# Design review: a nanobody against an AsnC family protein from Pelagimonas varians

Target, AsnC family protein (possibly one domain of it): MTCLFVQIQCRPGTTYKVADEIALREFHSELYSTSGQYELLMKLYVPEDEDVGKYINAKLMDIDGIERTFTTLTFKAF

Starting binder, a nanobody: QVQLVETGGGLVQAGGSLRLSCAASGRTSGIDTMAWFRQAPGTEREFVALINRDGSTNYADSVKGRFVISRDNDKNMAYLQMNSLKSEDTAIYYCGAQVLRVSATGAEYEYHRYWGQGTQVTVSS

A model of the two together, with the target as the first chain:
């Protein structure tokens, strides 16, 4: 399993709608509202044999309110 | 950096059909997924259908069996064939495109969504 962090930028007024939809789908391990350019920070695990971009897209693409995501792969936990 | 233009909206009687088109222009080489969302007056925008680069699709339950999404990757077009239309399908239909960018190291993935201005579909009973 590869650990990913996804920052999610939401259309104004939609942040809690997006967060509720992600919470309902239960594919994430952690989800936070954050300050800065992005409204949400999500931690999730992806199977090592999956295409990361395709996996993220499949989980999020049908959620209204998401405008931009930025995903960072991790290599090692300390 | 991607522009989207919807066409094909209009007035149609219940039970009828319409075909919507979405033309993408600009920096289209990174388009991964094209989609349709809709918004009726007094409601939140809702997902209708999507089609991925590989041709795989997903539909909202309310339109399954009635709507068919397709795309022409060479022309950067997406289409929504809407059959057996109901008054509940009355809405502004928005085309969306999700553009993927991967960093040179492969460690960072960015998705950015672009939207058209929408096209009105009105279904009279």

Residues are numbered sequentially along each chain, so binder numbers do not follow an antibody scheme. Every structure and every outcome here is computed: a structure prediction model scored the interface, and nothing was measured at the bench.

The site on the target combines a strand running from Glu67 to Leu73, a helical stretch around Val52 to Ala58, and the loop from Met61 to Ile66. In the starting model, the binder's CDR3 lay along the strand. The backbones of its Ala107, Tyr109, Tyr111 and Arg113 hydrogen-bonded with those of the target's Leu73, Thr71, Thr69 and Glu67. Between them, Glu110 formed a salt bridge with the target's Arg68. From CDR1 and CDR2, Asp32, Thr33 and Asn52 hydrogen-bonded to the target's Asn57, and Asp54 paired with its Lys54. Framework residues Phe37, Arg45 and Phe47 rested near the target's Asp62 and Asp64.

## Round 1: L50I and G106A

The changes were L50I in CDR2 and G106A in CDR3. Together they left the binder about as likely to bind, by the model, and the starting design remained the current lead. Leu50 had packed against the target's Met61, and Ile50 did the same. Position 106 only grazed Leu73 either way. Thr33 and Gln98 lost their packing on Met61, without visible cost. Leucine and isoleucine are similar in size and greasiness, which probably explains the small effect at position 50.

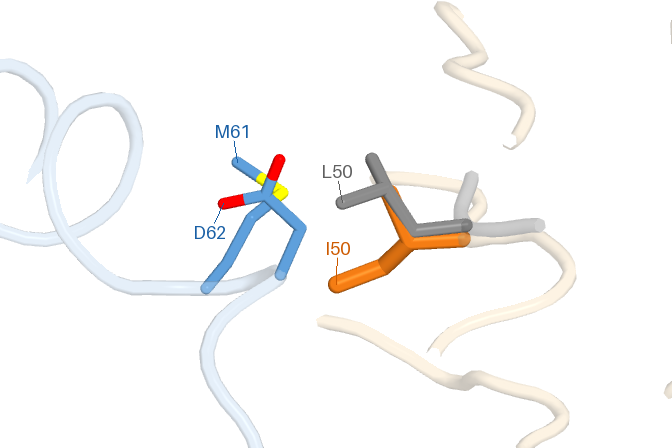
L50I beside the target's Met61 and Asp62, with the old side chain in gray, the new one in orange and target residues in blue. Dashes in these pictures mark polar contacts in a single prediction; the description keeps to bonds found in a majority of the models.

## Round 2: N58R

This round made one change in CDR2, N58R. The model rated the result about as likely to bind as the current lead, so it was not carried forward. Asn58 had scarcely met the target's Asp62. Arg58 formed a salt bridge with Asp62 and its side chain hydrogen-bonded to the backbone of Ala58, but it also came close to the target's Arg25. The attraction to Asp62 may have been offset by that neighboring like charge.

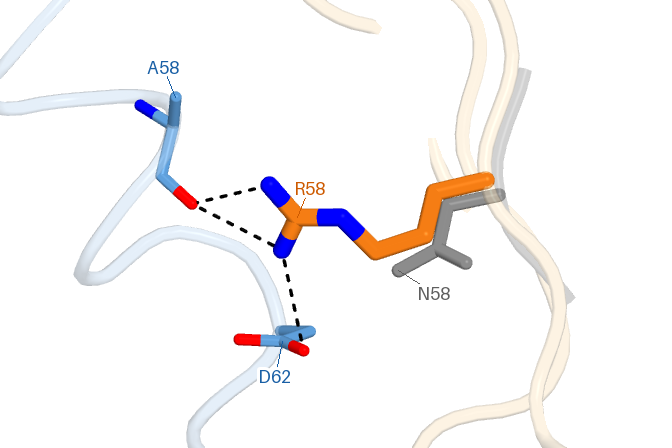
N58R beside the target's Ala58 and Asp62.

## Round 3: H112T

The change was H112T, near the end of CDR3. It made the binder more likely to bind, by the model, and became the current lead. His112 had hydrogen-bonded to the target's Arg68 and packed against it; Thr112 merely brushed Glu67 and Arg68. The gain therefore came despite fewer contacts. One possible reason is that histidine can carry a positive charge, which would sit poorly beside Arg68, whereas threonine cannot.

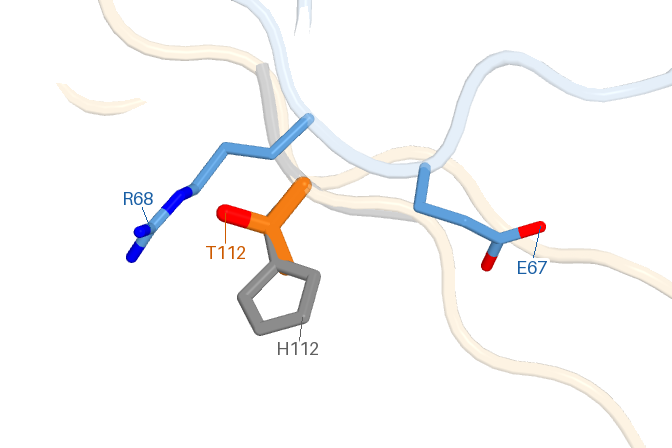
H112T beside the target's Glu67 and Arg68.

## Round 4: Y109F and T112V

Two CDR3 changes, Y109F and T112V, were made to the H112T design. Predicted binding was essentially unchanged, and the current lead stayed in place. Phe109 kept its packing on the target's Val52 and Gly53, gave up Leu73, and picked up Ile56 and Thr71; its backbone bond with Thr71 held. Val112 packed on Arg68, while the binder's Arg101 moved close to that same like-charged residue. Phenylalanine keeps tyrosine's aromatic ring, which is likely why the packing at 109 largely survived.

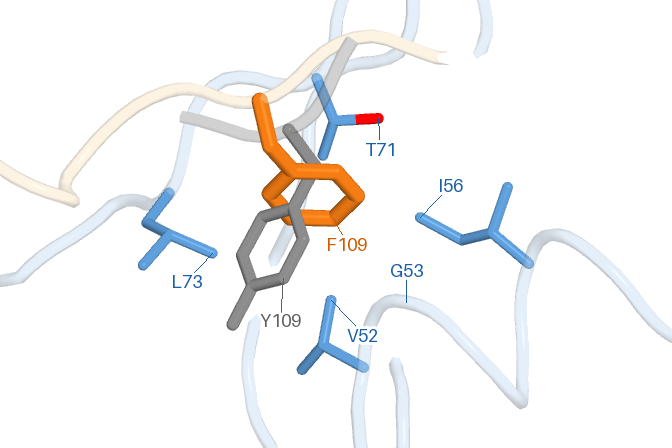
Y109F beside the target's Val52, Gly53, Ile56, Thr71 and Leu73.

## Round 5: A107V and Y109V

Here CDR3 received A107V and Y109V. The pair was less likely to bind, by the model, and was dropped. Val107 kept both the backbone bond with the target's Leu73 and the packing on Phe75. Val109 kept its backbone bond with Thr71 but lost the side-chain packing on Val52, Gly53 and Leu73. Valine is smaller than tyrosine and has no ring, so it probably left that surface uncovered, though the round does not separate the two changes.

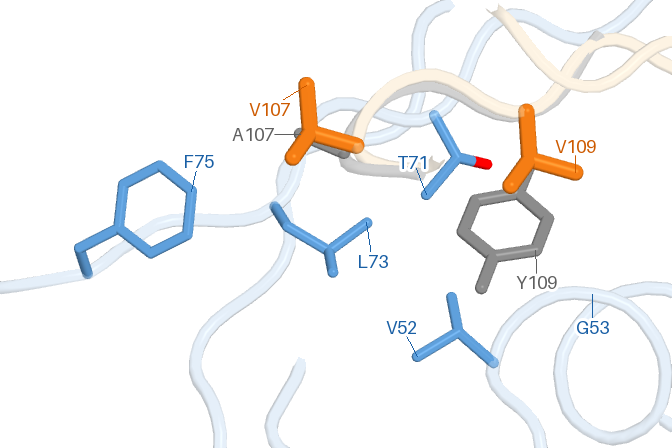
Y109V and A107V beside the target's Val52, Gly53, Thr71, Leu73 and Phe75.

## Round 6: Y109G and Y111N

Both CDR3 tyrosines were replaced, by Y109G and Y111N. The model called this version less likely to bind than the current lead, which was kept. The backbone bonds with the target's Thr71 and Thr69 remained. What vanished was side-chain contact: Tyr109 on Val52, Gly53 and Leu73, and Tyr111 on Gly53 and Asn57, including its hydrogen bond to the backbone of Gly53. The likely cause is the loss of large aromatic surface, but the share belonging to each position is unknown.

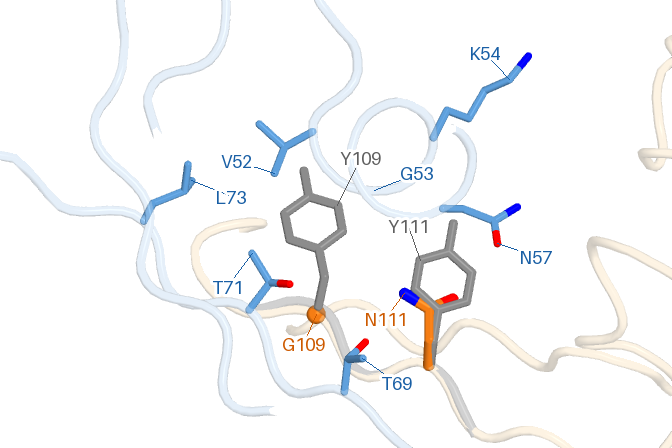
Y111N and Y109G beside the target's Val52, Gly53, Lys54, Asn57, Thr69, Thr71 and Leu73.

## Round 7: D54Q and E108P

The changes were D54Q in CDR2 and E108P in CDR3. Together they were less likely to bind, by the model, and did not go forward. Asp54 was only skimming the target's Lys54 in the current lead, and Gln54 made no steady contact. Glu108 had packed on Phe70; Pro108 packed on Gly53 instead. Nearby, Ala107 lost its backbone bond with Leu73 and its packing on Phe75, and Tyr109 lost Val52. Thr112 gained a hydrogen bond to Arg68. Proline's rigid ring may have disturbed the strand-like pairing, although D54Q was present too.

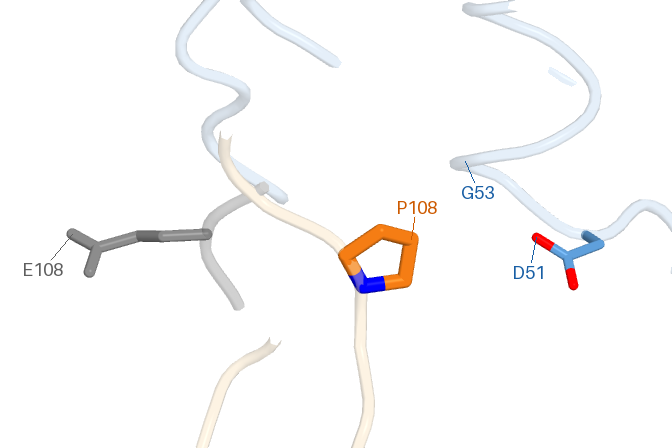
E108P beside the target's Asp51 and Gly53, with the old binder laid onto the new pose.

## Round 8: D32E and A107Y

This round combined D32E in CDR1 with A107Y in CDR3. The result was more likely to bind, by the model, and it replaced the current lead. Glu32, like Asp32, just reached the target's Asn57. Tyr107 kept the backbone bond with Leu73 and the packing on Phe75 that Ala107 already had. With the same kinds of contact before and after, the contacts do not explain the gain, and neither change can claim it.

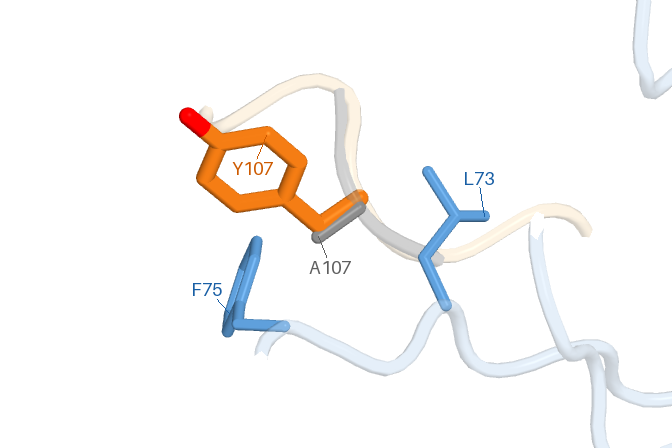
A107Y beside the target's Leu73 and Phe75.

## Round 9: Q98D and Y111W

Two CDR3 changes were tried, Q98D and Y111W. By the model, binding was about as likely as before, so the current lead stood. Gln98 had packed on the target's Met61, while Asp98 only brushed Met61 and Asn57. Trp111 reproduced all of Tyr111's contacts: packing on Gly53 and Asn57, the hydrogen bond to the backbone of Gly53, and the backbone bond with Thr69. Leu100 gained packing on Gly53, and Asp54 lost its salt bridge with Lys54. Tryptophan is also large and aromatic, which may be why it could stand in for tyrosine here.

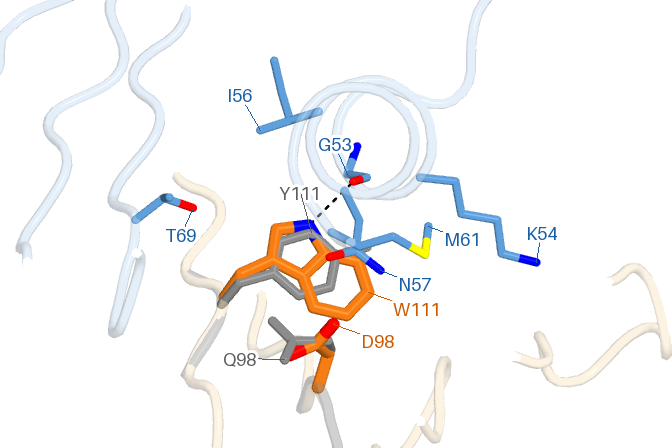
Y111W and Q98D beside the target's Gly53, Lys54, Ile56, Asn57, Met61 and Thr69.

## Round 10: Y111P

A single change, Y111P, was made in the middle of CDR3. It left the binder much less likely to bind, by the model, and was discarded. Tyr111 had joined the target's Thr69 through its backbone and Gly53 and Asn57 through its side chain. With Pro111 the model could not place the binder with confidence, so there are no new contacts to compare. Proline lacks the backbone hydrogen that other residues can use in strand pairing, a probable reason for the drop.

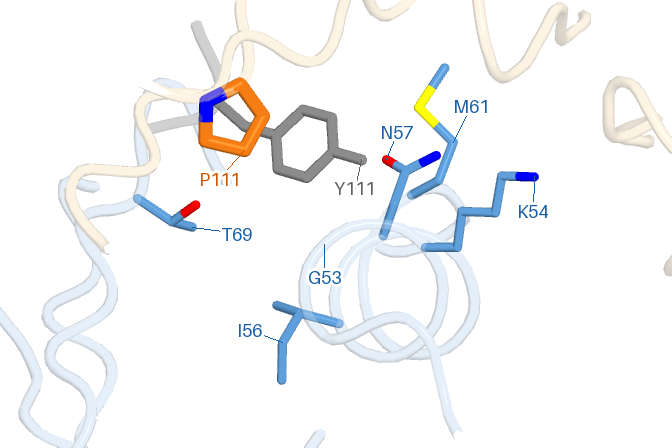
Y111P beside the target's Gly53, Lys54, Ile56, Asn57, Met61 and Thr69.

## Round 11: Y107R and R113Y

CDR3 was changed at both ends of its paired stretch, with Y107R and R113Y. This made binding much less likely, by the model, and the current lead was retained. Arg107 kept the backbone bond with the target's Leu73 and the packing on Phe75. Tyr113 kept its backbone bond with Glu67 and packed on Met61, Ile66, Glu67 and Arg68, but lost the side-chain hydrogen bonds to the backbones of Met61, Ile63 and Ile66. Trp115 also let go of Glu67, while Gln98 gained packing on Asn57. Tyrosine lacks arginine's charged, multiply bonding end, which may be the main loss, though the changes came as a pair.

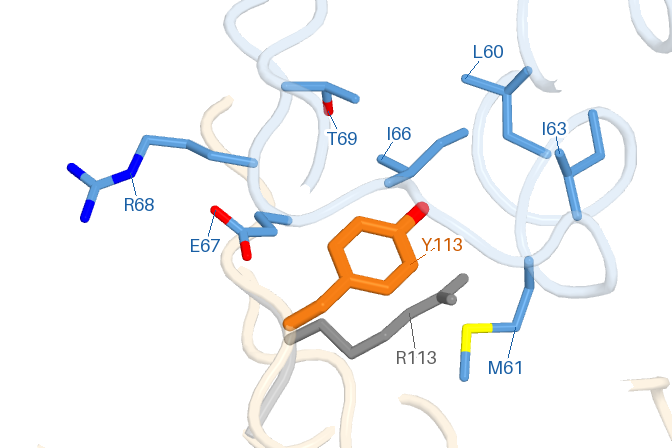
R113Y beside the target's Leu60, Met61, Ile63, Ile66, Glu67, Arg68 and Thr69.

## Round 12: L50N and N58R

CDR2 received L50N together with N58R, the latter already seen alone in round 2. The pair was more likely to bind, by the model, and became the current lead. Leu50 had packed on the target's Met61 and Asp62; Asn50 had no steady contact. Asn58 had hydrogen-bonded to Asp62, and Arg58 replaced that with a salt bridge and packing, plus a hydrogen bond to the backbone of Ala58, again close to Arg25. Phe37 lost Ile63. Opposite charges at Arg58 and Asp62 may have helped, but N58R alone had made no clear difference on the starting design, so the gain cannot be assigned.

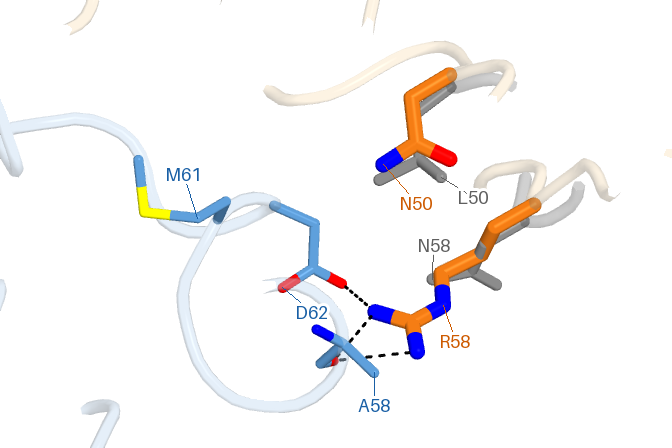
N58R and L50N beside the target's Ala58, Met61 and Asp62.

## Round 13: R58K and Y107A

The changes were R58K in CDR2 and Y107A in CDR3, the second returning that position to its original residue. The model saw binding as about equally likely, and the current lead was left as it was. Lys58 kept the salt bridge and packing with the target's Asp62 and the nearness to Arg25, losing only the hydrogen bond to the backbone of Ala58. Ala107 held on to Leu73 and Phe75. Lysine carries the same charge as arginine, which probably accounts for the tolerance at 58.

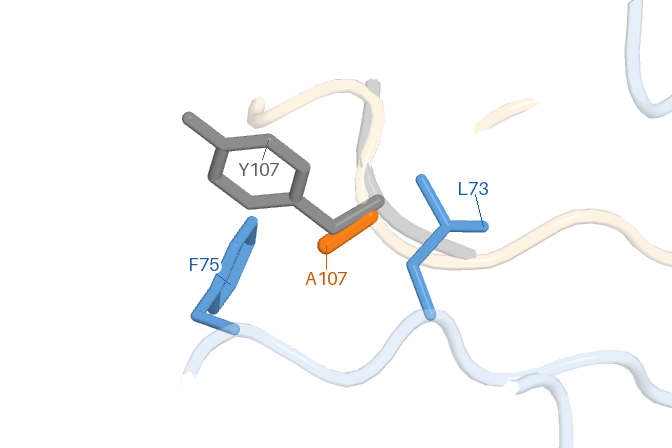
Y107A beside the target's Leu73 and Phe75.

## Round 14: E110D and Y111W

Neighboring CDR3 residues were altered by E110D and Y111W. The outcome was much less likely to bind, by the model, and the pair was rejected. Asp110 kept the salt bridge with the target's Arg68 but lost the packing on Phe70. Trp111 kept its bonds to Gly53 and Thr69 and its packing on Gly53 and Asn57, but not on Ile56 or Met61. Asn52 lost its hydrogen bond to Asn57, while Thr33 and Asn50 gained packing on Met61. Aspartate's shorter side chain may reach less well than glutamate's; still, these contacts hardly account for so large a drop.

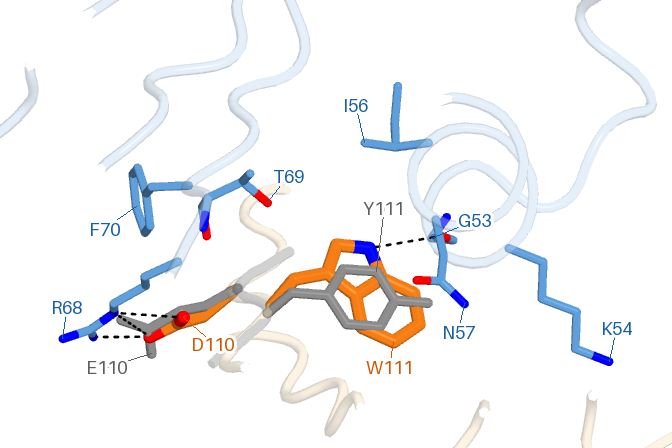
Y111W and E110D beside the target's Gly53, Lys54, Ile56, Asn57, Arg68, Thr69 and Phe70.

## Round 15: T33Q and Q98I

This round paired T33Q in CDR1 with Q98I in CDR3. Binding became much less likely, by the model, and the current lead was kept. Thr33 and Gln98 had both hydrogen-bonded to the target's Asn57. Gln33 merely touched Asn57 and Met61, and Ile98 kept only the packing on Met61. Arg113 also lost its bond to the backbone of Ile63. Isoleucine's side chain cannot hydrogen-bond, so a polar partner for Asn57 was probably missed, with the blame shared in unknown proportion.

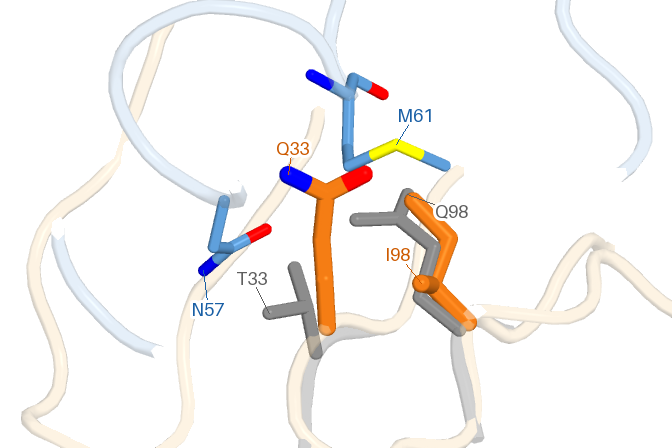
Q98I and T33Q beside the target's Asn57 and Met61.

## Round 16: N52R and Y107P

N52R in CDR2 was tested with Y107P in CDR3. The model judged the pair much less likely to bind, and it was set aside. Asn52 had hydrogen-bonded to the target's Asn57; Arg52 only glanced against Asn57 and Ala58. Pro107 lost the backbone bond with Leu73 and the firm packing on Phe75. Tyr111 lost Ile56, and Glu110 gained packing on Arg68. Proline's missing backbone hydrogen is a likely contributor, but N52R may have mattered as well.

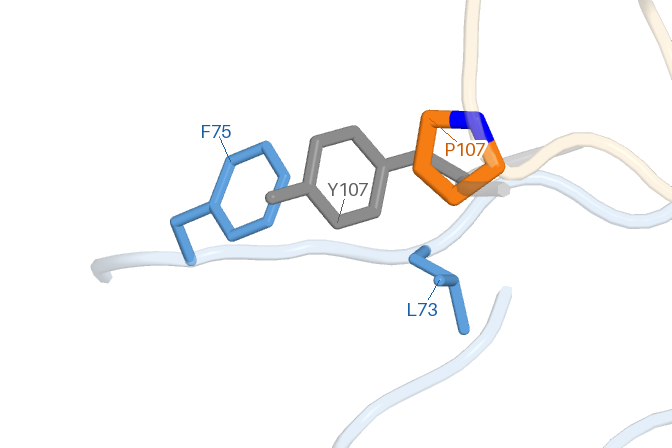
Y107P beside the target's Leu73 and Phe75.

## Round 17: R113N

One change was made at the end of CDR3, R113N. By itself it made the binder much less likely to bind, by the model, and the current lead held. Arg113's side chain had hydrogen-bonded to the backbones of the target's Met61, Ile63 and Ile66 and packed on Met61 and Glu67. Asn113 kept Ile66, Glu67 and the backbone bond with Glu67, but lost the rest. Contacts from Asn52 to Asn57, Tyr111 to Ile56 and Trp115 to Glu67 went too, while Glu110 gained packing on Arg68. Asparagine is shorter and uncharged, so it probably cannot span this loop as arginine does.

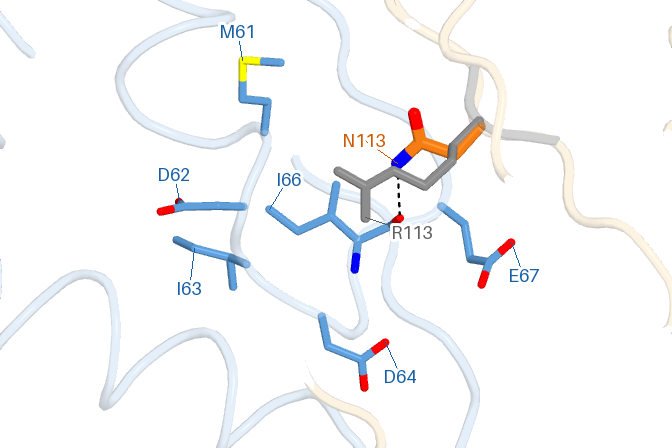
R113N beside the target's Met61, Asp62, Ile63, Asp64, Ile66 and Glu67.

## Round 18: Y109S and R113H

The changes were Y109S and R113H, both in CDR3. They left binding much less likely, by the model, and were not adopted. Ser109 kept only the backbone bond with the target's Thr71, losing Val52, Gly53 and Leu73. His113 bonded to the backbone of Ile66, packed on Ile66 and Glu67, and kept its backbone bond with Glu67, but lost Met61 and Ile63. The contacts from Asn52, Tyr111 and Trp115 that disappeared in round 17 disappeared again; Asn50 gained Met61 and Glu110 gained Arg68. Two smaller side chains probably cover less of the target, though their effects cannot be separated.

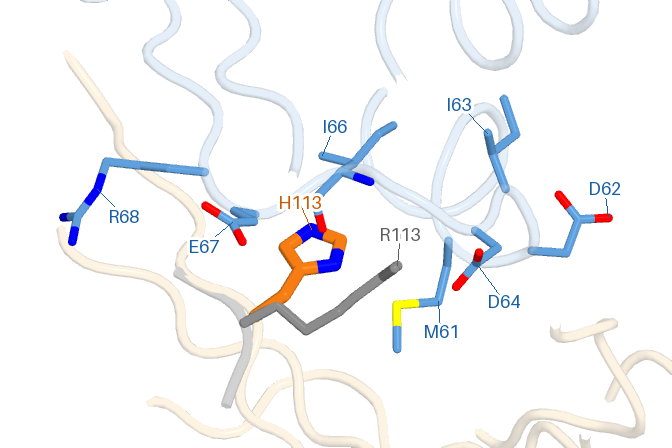
R113H beside the target's Met61, Asp62, Ile63, Asp64, Ile66, Glu67 and Arg68.

## The design at the end

The lead from round 12 was the overall best. It carries D32E, L50N, N58R, A107Y and H112T, and the model rates it much more likely to bind than the starting design.

Final binder: QVQLVETGGGLVQAGGSLRLSCAASGRTSGIETMAWFRQAPGTEREFVANINRDGSTRYADSVKGRFVISRDNDKNMAYLQMNSLKSEDTAIYYCGAQVLRVSATGYEYEYTRYWGQGTQVTVSS

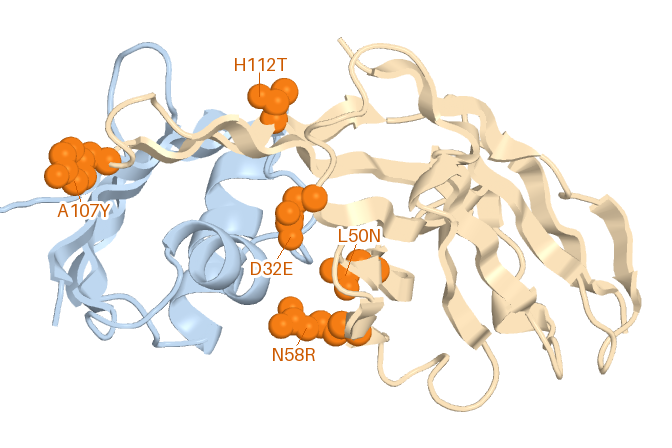
The whole final complex, with the target in pale blue, the binder in pale orange and the side chains that differ from the start as orange spheres.

## What this target wants from a binder

The predictions favor a CDR3 that pairs along the target's strand from Glu67 to Leu73 while its side chains reach the helix and loop beside it. Arg113 is the clearest requirement. Asparagine alone was costly there, and tyrosine and histidine fell in strongly losing pairs; all three gave up bonds to the Met61 to Ile66 loop.

Position 111 favors a large aromatic side chain against Gly53 and Asn57. Proline alone was costly. Tryptophan matched tyrosine in one pair but sat in a losing one beside E110D, so tyrosine is the safer choice. Position 109 also appears to want an aromatic ring over Val52 and Gly53: phenylalanine was tolerated, while valine, glycine and serine appeared only in losing pairs. Glutamate looks preferable at 110, opposite Arg68, and at 108, near Phe70, though neither was tested alone.

Position 112 favors threonine over histidine, and valine was tolerated beside Y109F. Position 107 accepts tyrosine or alanine; proline is best avoided there, with the caveat that it was tried alongside N52R. In CDR2, arginine or lysine at 58 suits Asp62, but its benefit showed only together with L50N. Keeping Thr33, Asn52 and Gln98 as polar partners for Asn57 is sensible but less certain, since their replacements always came in pairs and Q98D was tolerated in one of them.

Above all, the predictions favor protecting the backbone pairing and the loop-binding arginine, and being wary of proline in the paired stretch and of small side chains in place of the tyrosines.